# A helical binding site on a Clostridium botulinum phage protein

A glutamate stands out among the isoleucines, valines and tyrosines on a helical face of the target, a phage protein from Clostridium botulinum. A 68-residue minibinder is modelled against that face. All structures and binding effects described here come from computation, and none from experiment.

Target sequence: MTTKSKIVYHNPITEQDMTKSEYSLFVKALQFQKKYFQDIEDVILMNVSEEARKFIPETSVNFYEWKFNVVDKNDNFTGECSGFWKVINIVPSRINNRILLHEMIHAYESMLSDYKIEHEYLIVKLYQKLLSKIPNIIEIIEVDIDRDNREHTVFFLLKSLDIDLELRLPIGSIYGYGREELYKK

Starting binder: MRRRRRRKRRLTAKELLQIFDLVRKNIGTDDPEIKKAIRKQIIQILRAVYDGLDDDDEDFAFWYKLLE

Backbone model:
Amino acid sequence: MTTKSKIVYHNPITEQDMTKSEYSLFVKALQFQKKYFQDIEDVILMNVSEEARKFIPETSVNFYEWKFNVVDKNDNFTGECSGFWKVINIVPSRINNRILLHEMIHAYESMLSDYKIEHEYLIVKLYQKLLSKIPNIIEIIEVDIDRDNREHTVFFLLKSLDIDLELRLPIGSIYGYGREELYKK
Amino acid sequence: MRRRRRRKRRLTAKELLQIFDLVRKNIGTDDPEIKKAIRKQIIQILRAVYDGLDDDDEDFAFWYKLLE
């Protein structure tokens, strides 16, 4: 029998705690975790021993302890992520896959704050993966750096581009919620 | 479970772009000695932002695999 432990969650979110819309987002987030964020989870777990894994449920990269809210805020706001509270909020008029994926990148970067070497490794791994697929990637990175956007790091940019390619979306779709002007120059 | 390496500061934009240039050069060569030298240069940049790193540190073992 394998002794590998599953991630154990201390405060799992259940269907009883959610509205129908919130549950729909939660289910989508679990599906997206498997499809688009396994690379990040694989790197985080690469250096974790079997013994240590039974003591890491609080640092899980899965969203079973994350709360997904549909919030009634004014239209100045599309979505947000708080890593401290483990919360993703989305405005009802803006529920779509691109916004959820955008906020999930923030959530993973927040989780990576405890895995700083892995975080920088992922930046380089993403760049290496994307270099052959996006010929002008260095110019895109340089424009992003010049903006000095503290909410959207180079990690965020590269992961958003990775997801754009997986979904066959125009470059910039996940980063900008479809505000393509961020990538037209 | 090992404690995570303490970062003194963030990589600067210049340091990050230097790393990206080195990655491009690593991909562009098949010479294992040049690849090894490039990996050491990347690690040297990372030493500037982390306490106590050296070439033999197991925390960098996965970096050496990435750039092989």

That glutamate is the target's E120, approached by the binder's loops and third helix. The binder's first helix lies along a largely hydrophobic stretch that includes the target's I123, Y127, I141, I145 and V154. Each variant is built on the running best and compared with it, and every swap is in the binder.

## The third and first helices

The first variant is F62P, near the start of the third helix, where the phenylalanine touches the target's M46, N47, I117 and Y121. The swap is computed to be favorable and enters the running best. Proline keeps the target's M46 and Y121, while binder L66 loses its packing against target Q128. Since contacts shrink, the gain may come from proline stabilizing the helix's first turn.

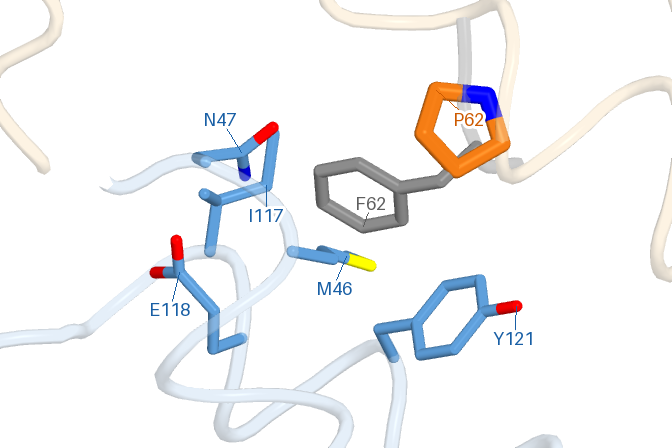
F62P beside target M46, N47, I117, E118 and Y121, with the old side chain gray, the new one orange and target residues blue. Throughout, dashed lines are the polar contacts of just the one model drawn; the text counts only contacts that most of the models share.

L16F enlarges a first-helix leucine that rests on target V154. The modelled interaction gets much weaker, so leucine stays. The ring meets target I123 instead of V154, which suggests it is too bulky for the leucine's place.

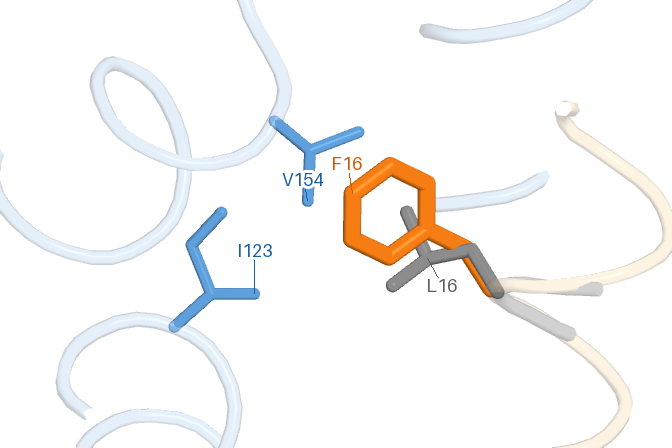
L16F with target I123 and V154.

## Around E120 and I117

L46Q changes a second-helix leucine that only grazes target E120. This is computed to be unfavorable and is dropped. Glutamine grazes E120 too, so target contacts do not explain the loss; a polar group may pack less well within the binder.

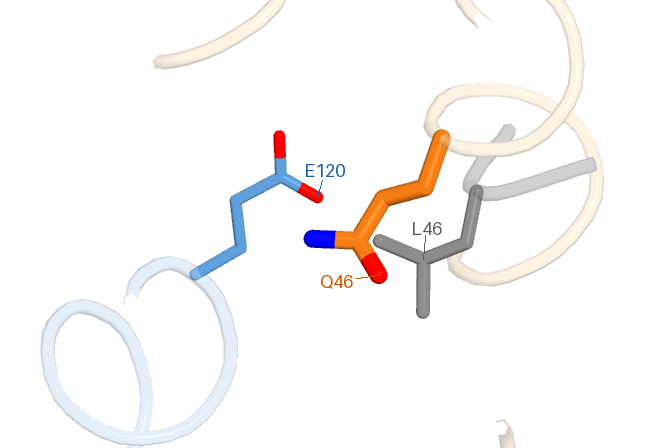
L46Q near target E120.

L46G removes the same leucine's side chain altogether. The swap is predicted to be very damaging, and the running best stands. Glycine makes no lasting target contact, and a new backbone hydrogen bond between binder F20 and target Y127 does not compensate. Glycine probably leaves a cavity and loosens the helix.

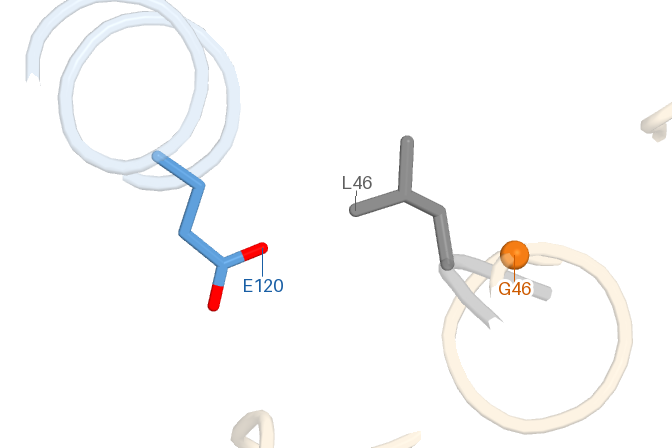
L46G near target E120.

L46Y puts an aromatic ring in place of that leucine and its marginal contact. The modelled interaction gets stronger, and Y46 is carried forward. Tyrosine lies against target E120, which binder L11 no longer touches. Taken together, the swaps here suggest a need for a large, mostly nonpolar side chain, ideally one that reaches the glutamate.

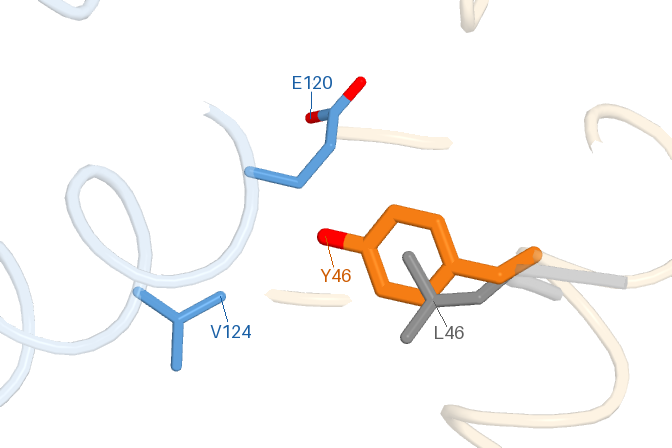
L46Y with target E120 and V124.

Y50L replaces a loop tyrosine that touches target K116, I117 and E120, with hydrogen bonds to the K116 backbone and to E120. Predicted to be damaging, it is set aside. Leucine still meets I117 and E120, but its side chain cannot hydrogen-bond. That is the likely cost, even though binder Y46 gains a hydrogen bond to E120 and contact with target V124.

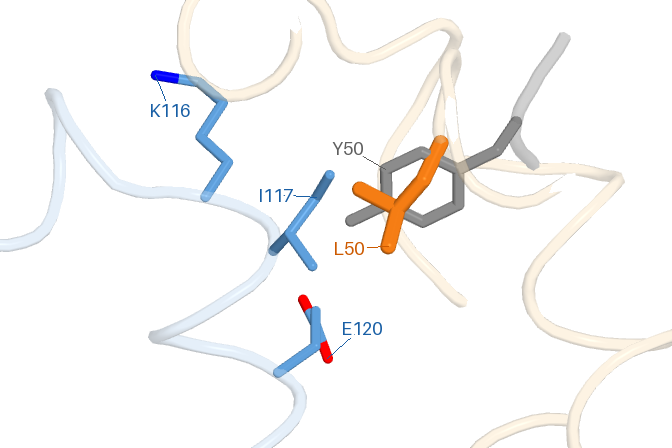
Y50L with target K116, I117 and E120.

D59M alters a loop aspartate lying against target I117. The swap is predicted to be tolerated, with no real gain, so aspartate remains. Methionine touches the same isoleucine, suggesting that this contact is not selective about charge.

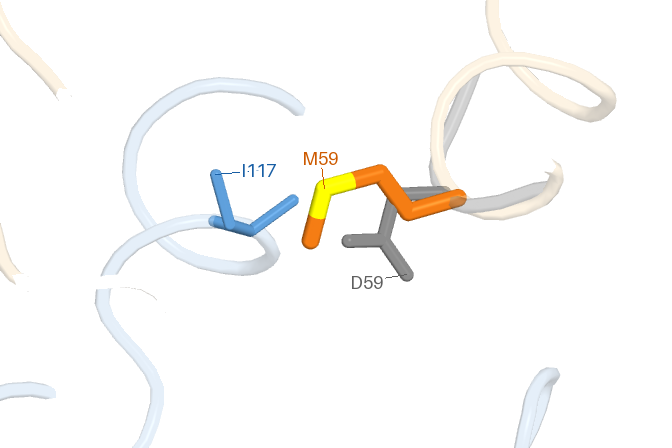
D59M beside target I117.

## The hydrophobic stretch and the N-terminal loop

F20M replaces the first-helix phenylalanine nestled among target I123, Y127, I138, I141 and V154. It is computed to be strongly unfavorable and is not kept. Methionine reaches only Y127 and I141, neighboring contacts rearrange, and binder Y50 loses its hydrogen bonds. A flexible chain apparently cannot fill this pocket as the flat ring does.

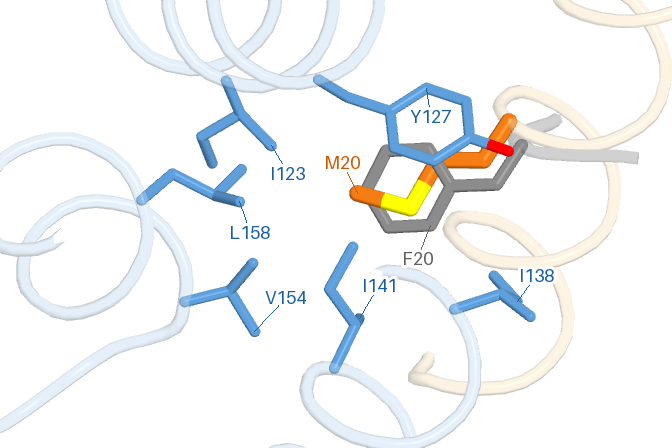
M20 replacing F20 among target I123, Y127, I138, I141, V154 and L158.

R7L swaps out an arginine in the N-terminal loop that forms a salt bridge with target E120 and lies against the like-charged K116. The modelled interaction gets weaker, leaving the running best unchanged. Leucine retains only the K116 contact, so the salt bridge seems to outweigh any repulsion from the lysine.

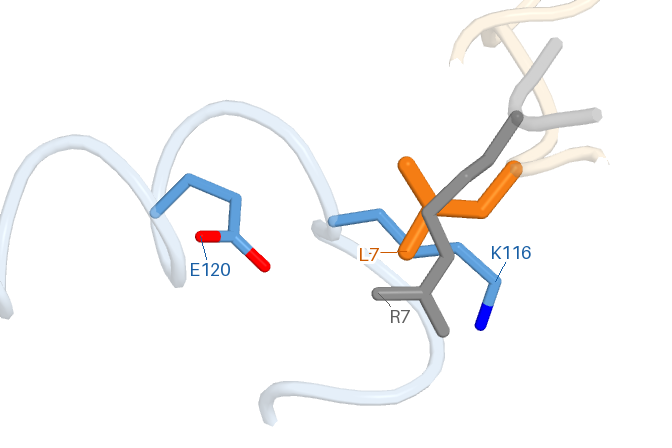
R7L with target K116 and E120.

F20Q brings an amide to the position whose ring spans the pocket from target I123 to V154. The swap is predicted to be severely damaging and is discarded. The variant cannot be placed reliably on the target, so its contacts are unknown. Burying a polar group among nonpolar side chains is a plausible penalty.

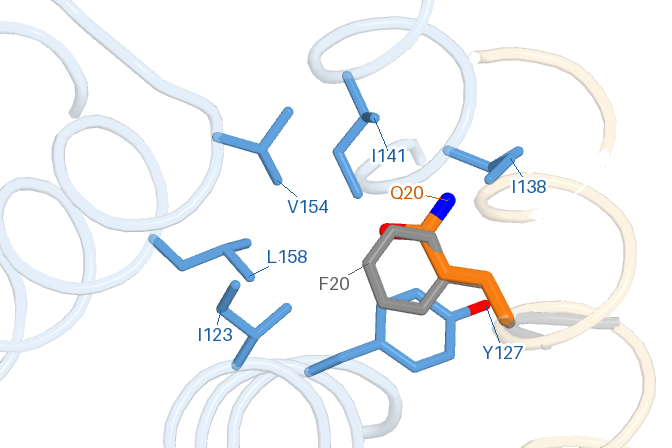
F20Q laid onto the earlier design's pose, with target I123, Y127, I138, I141, V154 and L158.

A13V adds bulk to a first-helix alanine facing target I145. The modelled interaction becomes far weaker, and alanine is retained. Valine still touches I145, but binder L17 loses target E142, and binder Y50 loses its hydrogen bond to the K116 backbone and its packing against E120. The branched side chain may wedge the helix away at a tight spot.

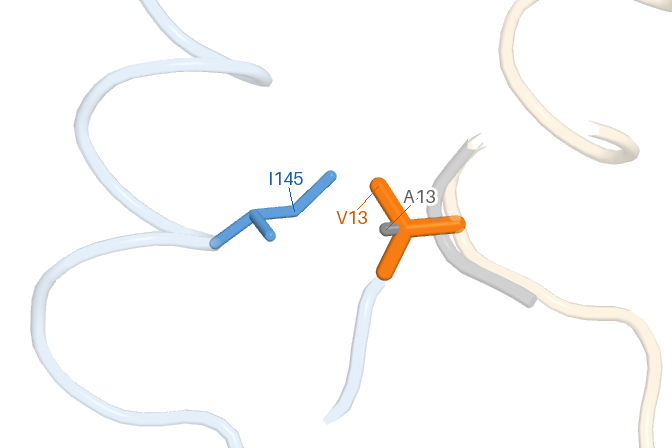
A13V against target I145.

F20Y adds a hydroxyl to the ring held by target I123, Y127, I138, I141 and V154. This is computed to be highly unfavorable, so phenylalanine stays. No trustworthy binding arrangement emerges. Aromatic character alone seems insufficient, perhaps because the pocket offers the hydroxyl neither room nor a partner.

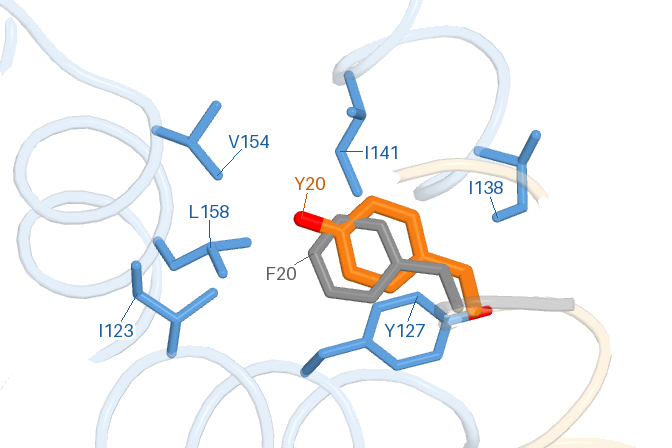
F20Y with target I123, Y127, I138, I141, V154 and L158.

## Along the helix from I117 to L131

The next variant combines I27V and W63F. The first-helix isoleucine touches target Q128, and the third-helix tryptophan covers target E120, Y121 and V124. The pair is predicted to be advantageous, and both join the running best. V27 meets L131 as well as Q128, while F63 keeps the tryptophan's partners. Smaller side chains may seat more comfortably, though this variant alone cannot divide the credit.

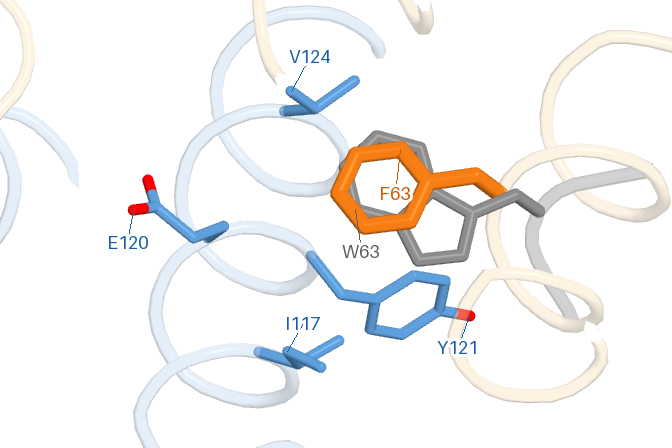
W63F with target I117, E120, Y121 and V124.

R5K changes an N-terminal arginine that now leans on target I117. The modelled interaction is essentially unchanged, and the swap is not adopted. Lysine keeps the charge but only brushes I117, so that contact probably contributes little.

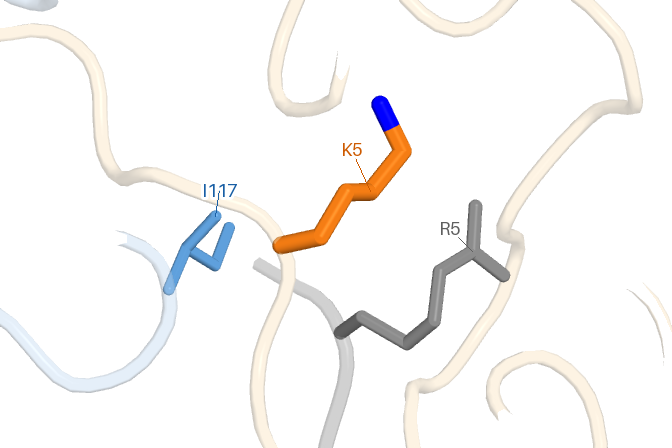
R5K near target I117.

F20S and R24L come together in the first helix, replacing the pocket-filling ring and an arginine that rests on target L131. The combination is computed to be very unfavorable and goes no further. The binder shifts: S20 touches target Y127 and makes a backbone hydrogen bond with Q128, L24 merely skims Q128, and binder L16 trades target V154 for I123. Losing the ring would fit the other results at position 20, but the share due to R24L is unknown.

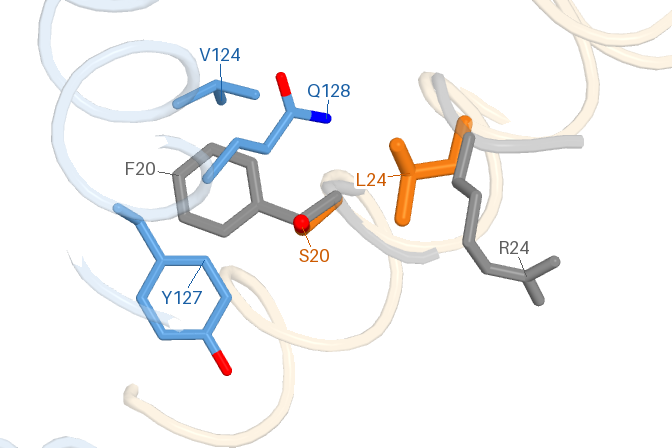
F20S and R24L with target V124, Y127 and Q128, the old binder laid onto the new pose.

R7S is paired with L67A, shortening both the arginine that touches target K116 and bridges to E120 and a third-helix leucine in faint contact with target V124 and Q128. The modelled interaction weakens sharply, and neither is kept. Neither new side chain holds a stable target contact, although binder Y46 gains a hydrogen bond to E120. The missing salt bridge probably contributes, as with R7L, but L67A may add a cost of its own.

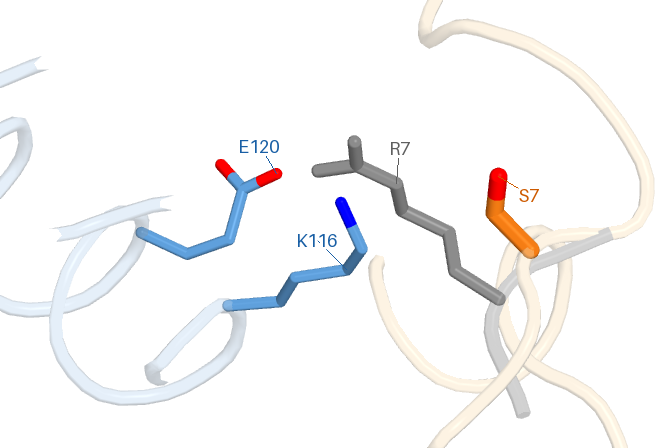
R7S near target K116 and E120.

## The flanks of the first helix

L16V trims the leucine resting on target V154. It is predicted to be tolerated without improving matters, so the running best keeps leucine. Valine holds V154 and also reaches I145. Set beside L16F, this suggests a space suited to modest aliphatic side chains.

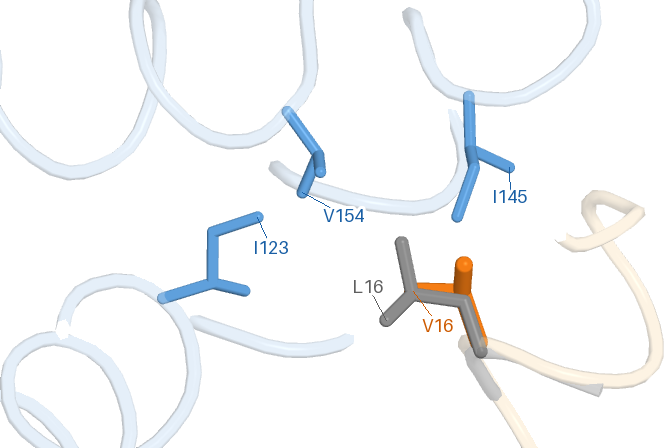
L16V with target I123, I145 and V154.

V27I restores the original isoleucine where valine touches target Q128 and L131. The reversal is computed to be about neutral, and valine stays. Isoleucine meets only Q128, so the L131 contact appears dispensable. Because F63 is still present, this points to W63F as the main source of the earlier pair's gain.

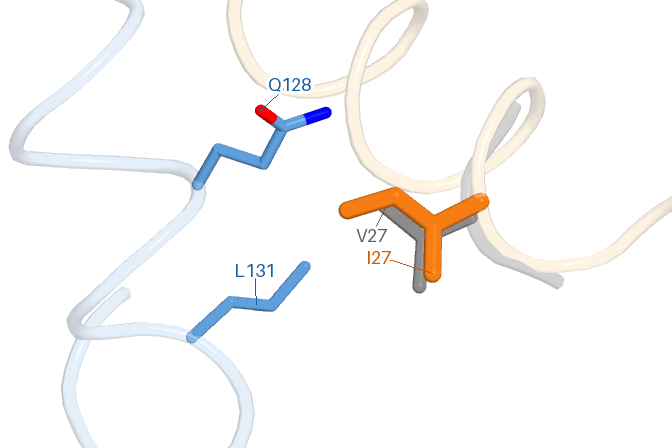
V27I with target Q128 and L131.

## What this target wants

The best design overall carries I27V, L46Y, F62P and W63F. Its modelled interaction is far stronger than the starting binder's, and its interface is predicted with confidence.

Final binder: MRRRRRRKRRLTAKELLQIFDLVRKNVGTDDPEIKKAIRKQIIQIYRAVYDGLDDDDEDFAPFYKLLE

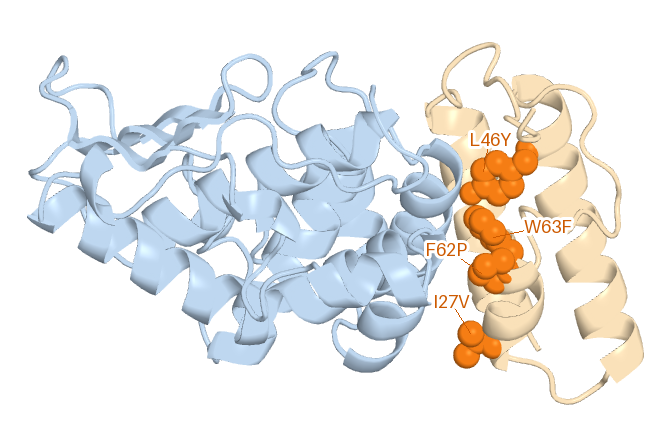
The whole final complex, with the target pale blue, the binder pale orange and side chains that differ from the start as orange spheres.

The predictions favor phenylalanine at binder position 20, filling the pocket formed by target I123, Y127, I138, I141 and V154. Nearby they favor close, modest packing: alanine at 13 against I145, and leucine or valine at 16 against V154.

Around target E120, they favor arginine at binder position 7 for a salt bridge, tyrosine at 50 for hydrogen bonds, and tyrosine at 46 for packing. In the third helix, the preferred residues are proline at 62 beside target Y121 and phenylalanine at 63 over E120, Y121 and V124. Positions 5, 27 and 59 accept the alternatives tried.

The changes to avoid, on these predictions, are polar or flexible replacements for F20, including tyrosine, extra bulk at 13 or 16, glycine or glutamine at 46, and swaps that remove the salt bridge or Y50's hydrogen bonds.